Recognition of a beta helix protein by a nanobody

The surface covered by this nanobody (VHH) ran from a short helix across neighbouring loops and strands of its target, a right-handed beta helix domain-containing protein. It presented aliphatic side chains alongside an arginine, a tryptophan and several other polar residues. All structures and binding changes described here were computed with a structure prediction model rather than measured in the laboratory.

Target sequence: MYELTVSGDIEIYGYEIAIDDLKGINVQDSYIGRNLIVESNAVRNINLAYNQVGKNIIVKRNDTIASMWVEGNTAGNRVVCKGNIPVPTNNKANFAPKGVEGQCADLI

Starting nanobody: QLQLVESGGGLVQAGGSLRLSCTASGSGYPMGWFRQGPGKEREFVAVITADGGKTYYVDSVKGRFTISRDNAKNTLYLQMNSLKSEDTAVYYCAALEPGPTGDYYWGKGTRVTVSS

The two are predicted to dock like this:
Amino acid sequence: MYELTVSGDIEIYGYEIAIDDLKGINVQDSYIGRNLIVESNAVRNINLAYNQVGKNIIVKRNDTIASMWVEGNTAGNRVVCKGNIPVPTNNKANFAPKGVEGQCADLI
Amino acid sequence: QLQLVESGGGLVQAGGSLRLSCTASGSGYPMGWFRQGPGKEREFVAVITADGGKTYYVDSVKGRFTISRDNAKNTLYLQMNSLKSEDTAVYYCAALEPGPTGDYYWGKGTRVTVSS
């Protein structure tokens, strides 16, 4: 997903390498009017980068082989990262007025 | 630039076995095998984490193929047993770039032909 504009939620859930091939999750340079939710995926990599999200970014219980990036996002409420392997990383700060929390707390 | 060199391809009869090797010029990468059969797109076969702790396979090779690595030698292996004609392909070694783009480094490939 690249340079999208979505008025509602995006929810990415339940991808598995053995069923869905060795693919990554990429949501980049996008506007999401409500929530961006990425939960319970086993994939090659996750990249959530430079998005404007109207409410929350929620990244929970994902498992990646190569990398997990949560960087440069602006959320209207919170960014919450919990139970992910590996712990998410960044080069650019995330911003959320109600908090950047959990495993992503240092990505500010 | 990471360099990947495959070896071990060849002609084998159905039901036979073959072991592929891939030597990397660097370390610390998750690595895998892909293959491209005649007239087909390149497809995922198997992948292993950098430390060797987790492996994943495409369903069609589960129970027949085993991916492994020797990090002291920067070498990736694919043990292929119970080979079938549909396993005929050029097999490519890959290393997974850990950056946000998820790019691959690719070897030049080694040919496997399974005859009936």

Numbering is sequential along each chain and follows no antibody scheme. At the start, the binder's Pro30, Phe34, Phe44, Val47, Tyr56 and Leu96 together covered the target's Ile17, Leu22, Ile65 and Ala66. The binder loop from Pro98 to Pro100 met target Asn47, Ser67 and Trp69, while binder Leu96 and Tyr104 lay against target Arg44. Each variant was made from, and compared with, the best design so far, called the baseline.

The variant carrying Tyr56 to Ile roughly matched the baseline in predicted affinity. Isoleucine rested on target Ile17 and Ile65 as tyrosine had, and binder Lys54 gained contact with Ile65. This nonpolar patch apparently did not require an aromatic ring, but the mutation was not kept.

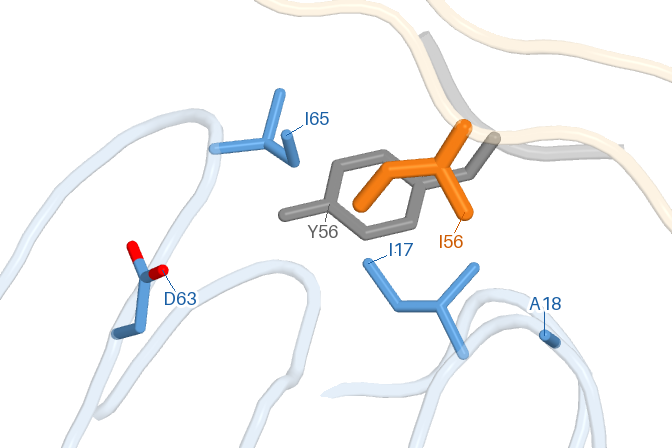
Binder Tyr56 to Ile, with the old side chain gray, the new one orange, and target Ile17, Ala18, Asp63 and Ile65 blue. In every panel, a dashed line is a polar contact in that particular model; the text counts only contacts that most of the models share.

The sequence containing Tyr56 to Phe and Pro100 to Gly was predicted to bind more loosely. The model could not place it reliably, so its contacts were unknown. Glycine removed the proline ring that had lain against target Asn47 and Trp69 and may have loosened the loop, although neither mutation was tested alone.

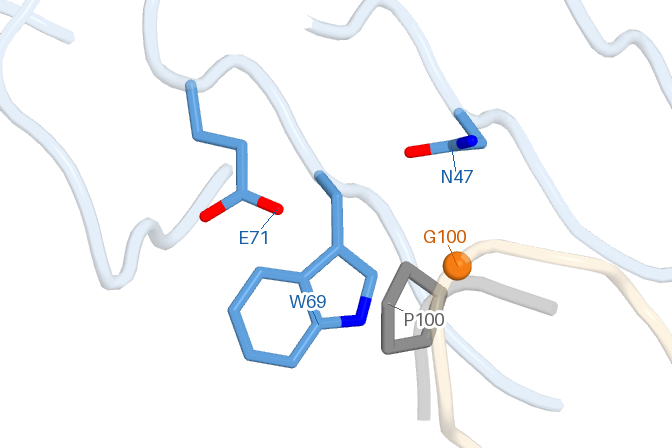
Binder Pro100 to Gly, with target Asn47, Trp69 and Glu71.

For Pro30 to Trp with Tyr104 to Thr, the model indicated severely impaired binding and gave no dependable arrangement of the complex. Tryptophan may have been too bulky for proline's place against target Ile65 and Ala66, or threonine too short to replace tyrosine's packing and hydrogen bond with target Arg44.

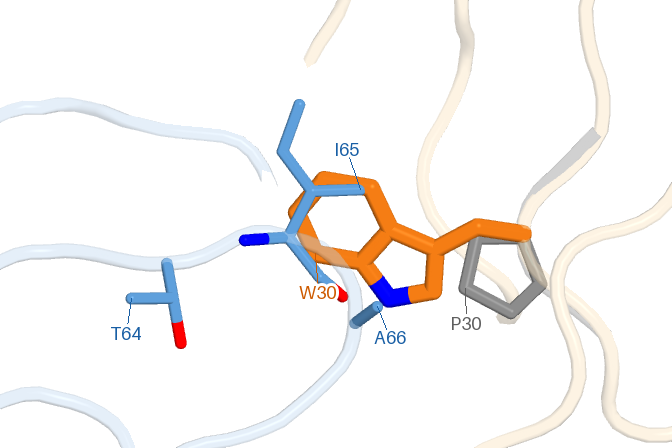
Binder Pro30 to Trp, laid onto the baseline pose, with target Thr64, Ile65 and Ala66.

Pro100 to Arg amounted to a neutral change in the prediction and was not retained. Arginine preserved the packing against target Asn47 and Trp69, as its long chain and flat guanidinium group are suited to do. It also formed a hydrogen bond to target Gln28, without evident net benefit.

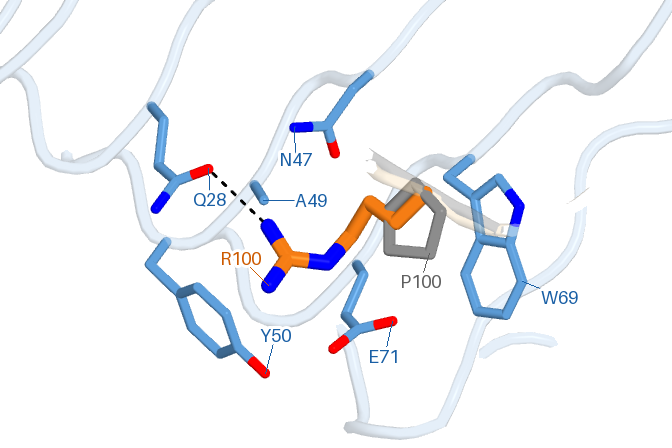
Binder Pro100 to Arg, with target residues including Gln28, Asn47 and Trp69.

According to the structural model, Pro100 to Leu greatly decreased binding. No trustworthy pose showed what became of the contacts with target Asn47 and Trp69. Since arginine had been tolerated, neither added size nor loss of proline was a sufficient explanation; leucine's branched shape may have fitted poorly.

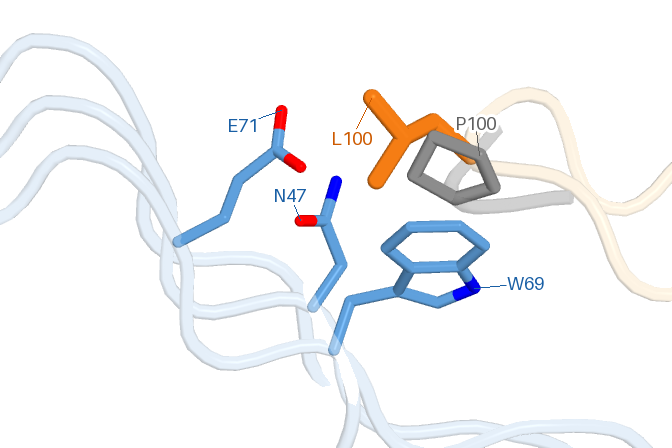
Binder Pro100 to Leu, with target Asn47, Trp69 and Glu71.

The variant carrying Leu96 to Ile rose in predicted affinity and became the baseline. Both isomers touched target Arg44 and Ala66, but the backbone of binder Gly102 now formed a hydrogen bond to Arg44. Moving the branch closer to the main chain may have settled the binder loop against that arginine.

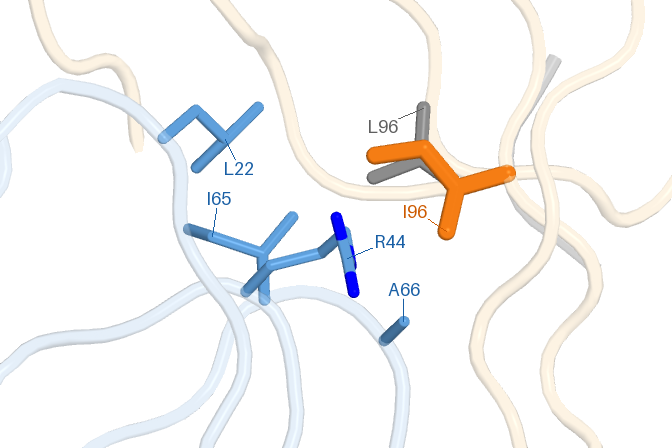
Binder Leu96 to Ile, with target Leu22, Arg44, Ile65 and Ala66.

The sequence containing Ile96 to Asn and Gly99 to Arg bound far more loosely in the model, which found no convincing placement for it. A polar amide replaced the hydrocarbon against target Arg44 and Ala66, and a large side chain appeared where glycine's backbone had bonded to target Ser67. Either could have been responsible.

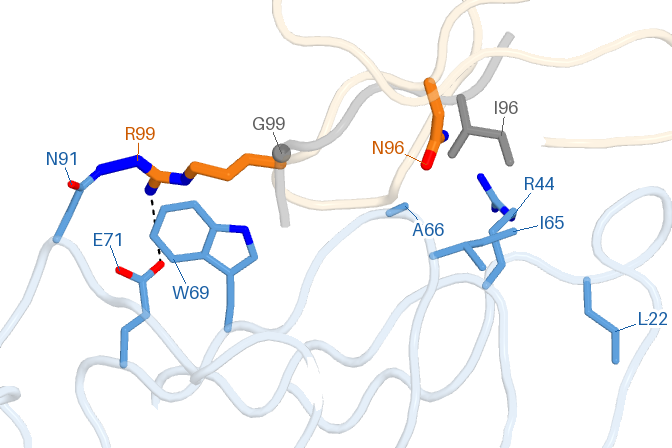
Binder Ile96 to Asn and Gly99 to Arg, with target residues including Arg44, Ala66 and Trp69.

For Lys54 to Arg, the model returned essentially unaltered binding, and lysine stayed. Arginine kept the salt bridge to target Asp63, bonded to the backbone of target Thr64 and reached target Ile85. Those additions may have been offset by the loss of hydrogen bonds from the binder's Phe44 backbone to target Asp21 and from binder Tyr104 to target Arg44.

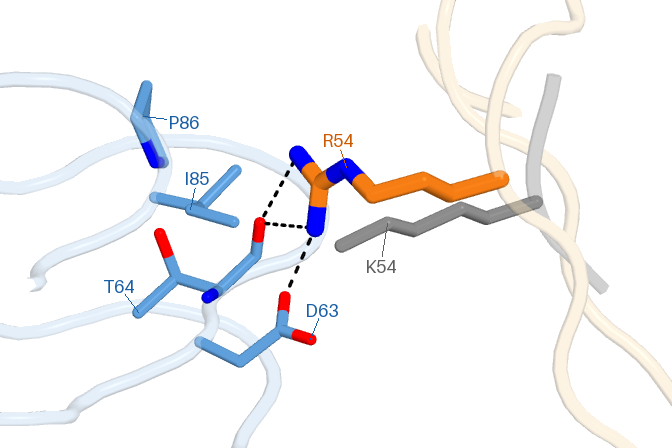
Binder Lys54 to Arg, with target Asp63, Thr64, Ile85 and Pro86.

Thr49 to Arg with Tyr56 to Arg was a large predicted setback. Position 49 exchanged packing on target Ile65 for a salt bridge to Asp63 and a hydrogen bond to the Thr64 backbone. Position 56 still touched target Ile65 and now met Asp21, but gave up Ile17 and a hydrogen bond to Asp63. Binder Lys54 gained packing, while Phe44, Gly99 and Tyr104 of the binder lost hydrogen bonds. Two long, charged side chains beside a nonpolar patch seemed to disturb the wider interface.

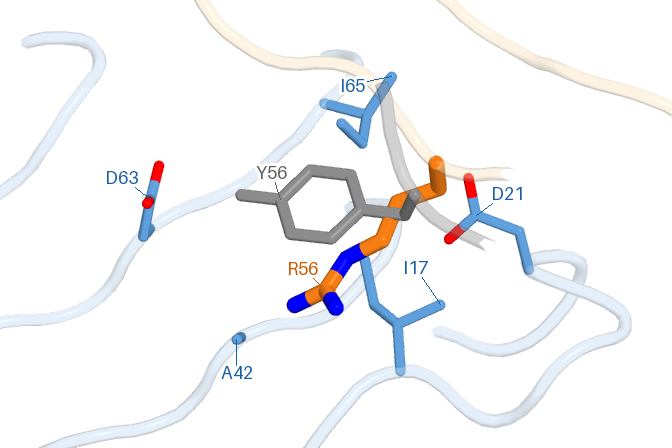
Binder Tyr56 to Arg, with target residues including Ile17, Asp21, Asp63 and Ile65.

According to the model, Gly99 to Asp decreased binding. The backbone hydrogen bond to target Ser67 survived, so the contacts did not explain the loss. Glycine may have allowed a loop geometry less accessible to aspartate, or the charge may have been poorly accommodated.

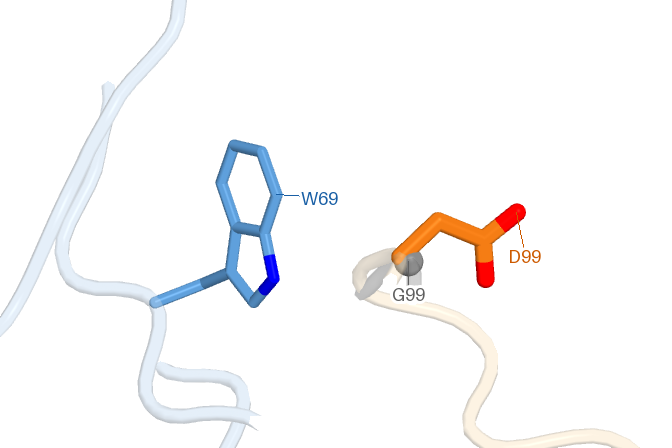
Binder Gly99 to Asp, with target Trp69.

The variant carrying Thr101 to Ser was about level with the baseline in computed affinity and was set aside. Both residues only grazed target Arg44 and Asn45, so threonine's extra methyl group probably contributed little.

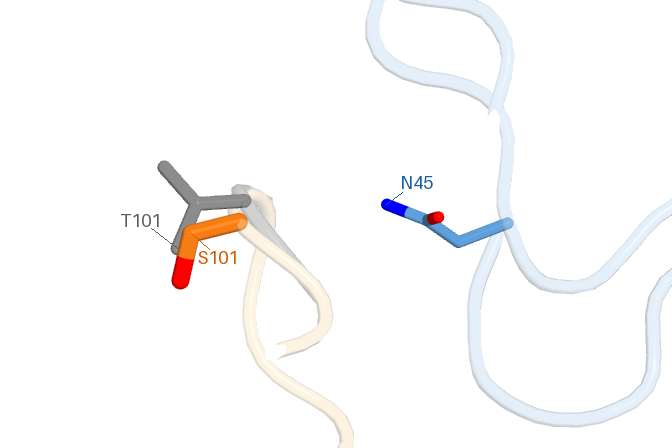
Binder Thr101 to Ser, with target Asn45.

The sequence containing Pro98 to His was predicted to bind about as tightly as the baseline, which stood. Its backbone kept the hydrogen bond to target Trp69 but not that to Ser67, and binder Phe44 lost its backbone bond to target Asp21. Some individual hydrogen bonds thus appeared dispensable.

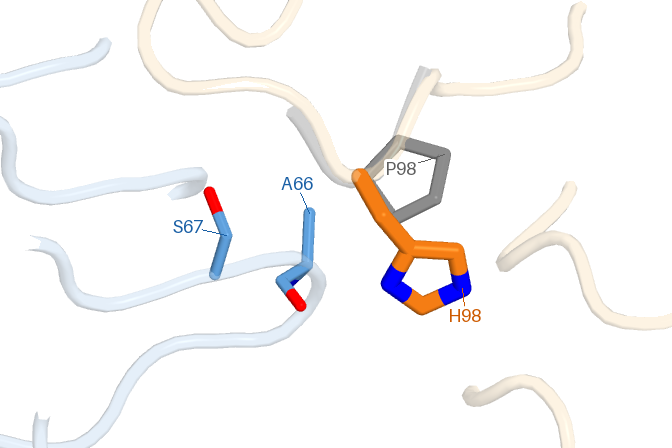
Binder Pro98 to His, with target Ala66 and Ser67.

For Pro30 to Met with Pro98 to Leu, the model gave greatly impaired binding and left the pose uncertain. Binder Pro30 had fitted against target Ile65 and Ala66, and Pro98 had made backbone bonds to target Ser67 and Trp69. The tolerance of histidine at 98 cast some suspicion on position 30, without clearing the leucine.

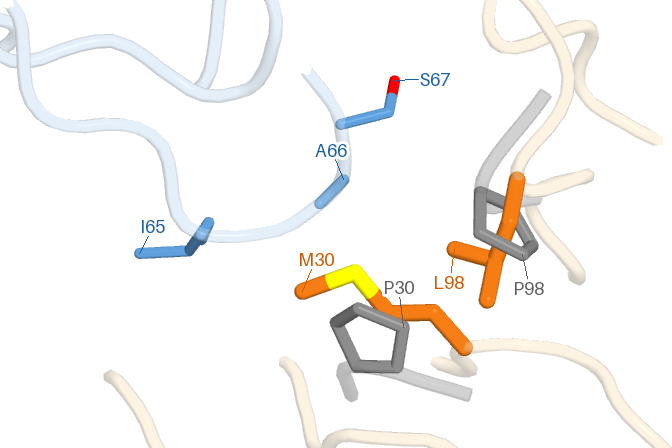
Binder Pro30 to Met and Pro98 to Leu, with target Ile65, Ala66 and Ser67.

Tyr104 to Glu was a setback in predicted binding. In the baseline, tyrosine lay against target Leu22 and Arg44, hydrogen bonding to the arginine and to the leucine's backbone. Glutamate offered only a salt bridge to Arg44, and the backbone bonds of binder Phe44 and Gly102 disappeared. Charge pairing apparently could not replace the ring's broad contact.

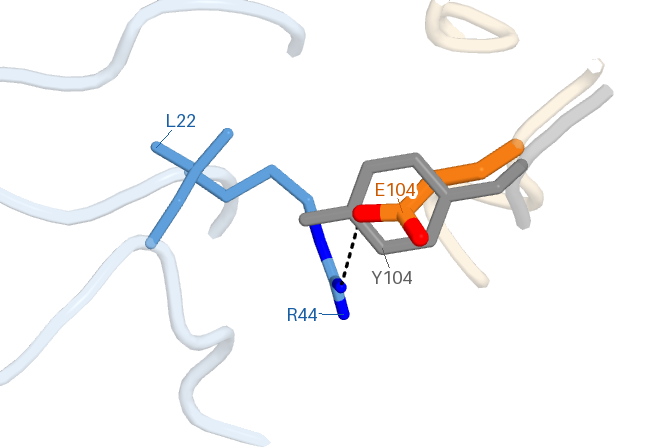
Binder Tyr104 to Glu, with target Leu22 and Arg44.

According to the structural model, Tyr104 to Phe increased binding, and it joined Ile96 in the baseline. The ring stayed against target Leu22 and Arg44 without tyrosine's hydrogen bonds. Binder Phe44 gained contact with target Ala18, while binder Thr49 left target Ile65. The ring seemed to be the useful part, and the hydroxyl's bonds may not have repaid the cost of removing it from water.

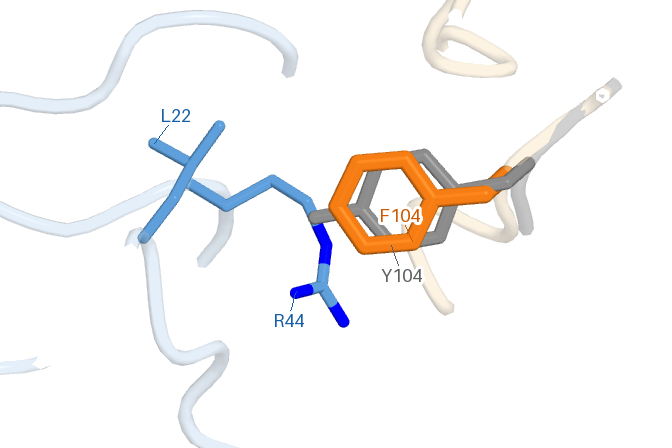
Binder Tyr104 to Phe, with target Leu22 and Arg44.

The variant carrying Glu97 to Asp and Gly102 to Ala gained predicted affinity, and both mutations entered the baseline. Position 97 only brushed target Ala66 before and after. Alanine kept the backbone bond to target Arg44 and added packing against Arg44 and Asn45, although binder Pro100 left target Asn47 and binder Thr101 lost a backbone bond to Asn45. The new methyl group offered a plausible explanation, but the two mutations were never separated.

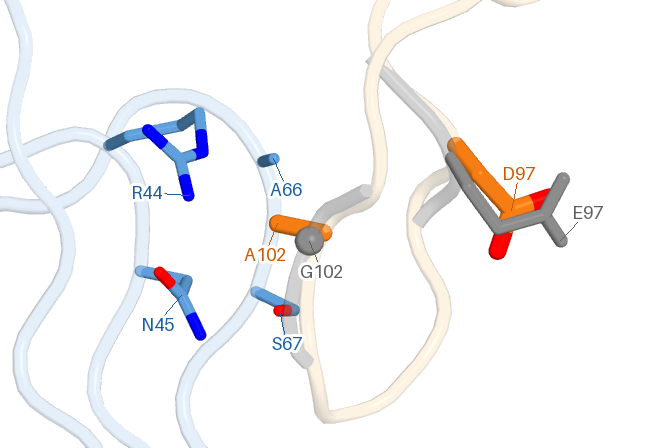
Binder Glu97 to Asp and Gly102 to Ala, with target Arg44, Asn45, Ala66 and Ser67.

The sequence containing Pro30 to Arg and Pro100 to Gly was predicted to bind far more loosely, and its position on the target was unresolved. Arginine brought bulk and charge to the site facing target Ile65 and Ala66, while glycine removed the ring that had met target Trp69. Their shares of the loss were unknown.

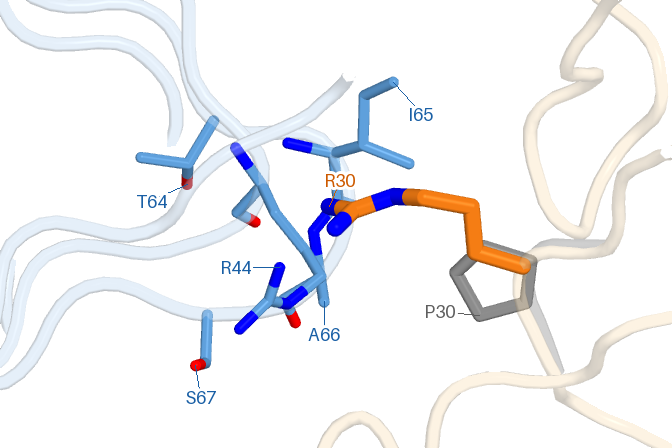
Binder Pro30 to Arg, laid onto the baseline pose, with target residues including Arg44, Ile65 and Ala66.

For Val47 to Ile, the model indicated impaired binding. Both side chains touched target Leu22 and Ile65, so the contacts gave no clear reason. Valine may already have filled the space, leaving little room for another carbon.

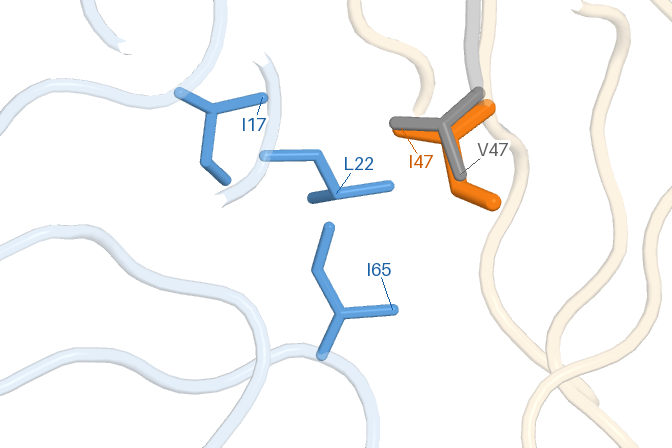
Binder Val47 to Ile, with target Ile17, Leu22 and Ile65.

The best design of the series combined Leu96 to Ile, Glu97 to Asp, Gly102 to Ala and Tyr104 to Phe. It ranked far above the start in predicted binding, and its interface was modelled with confidence.

Final nanobody: QLQLVESGGGLVQAGGSLRLSCTASGSGYPMGWFRQGPGKEREFVAVITADGGKTYYVDSVKGRFTISRDNAKNTLYLQMNSLKSEDTAVYYCAAIDPGPTADFYWGKGTRVTVSS

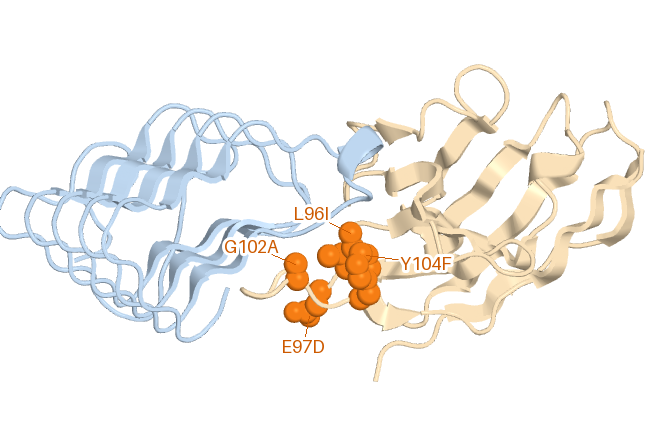
The final complex, with the target pale blue, the binder pale orange and the side chains that differ from the start as orange spheres.

The predictions favored closely fitted, nonpolar cover for the target's Ile17, Ala18, Leu22, Ile65 and Ala66. On the binder, this came from Pro30, the unvaried Phe34 and Phe44, valine rather than isoleucine at 47, and tyrosine at 56, where isoleucine served about equally. Around target Arg44, they favored isoleucine at binder position 96, phenylalanine at 104, and alanine at 102 in company with Asp97. Along the strands bearing target Asn45, Ser67 and Trp69, they favored a binder loop making backbone hydrogen bonds, with glycine at 99 and proline at 100, where arginine was also tolerated.

The single mutations to avoid, by these predictions, were isoleucine at binder position 47, aspartate at 99, leucine at 100 and glutamate at 104. Paired arginines at 49 and 56 fared badly, as did Asn96 with Arg99. Every variant that replaced Pro30 or placed glycine at 100 also lost ground, though always with a second mutation present. New salt bridges and side-chain hydrogen bonds brought no predicted gain, and this surface appeared to reward small refinements of shape and packing instead.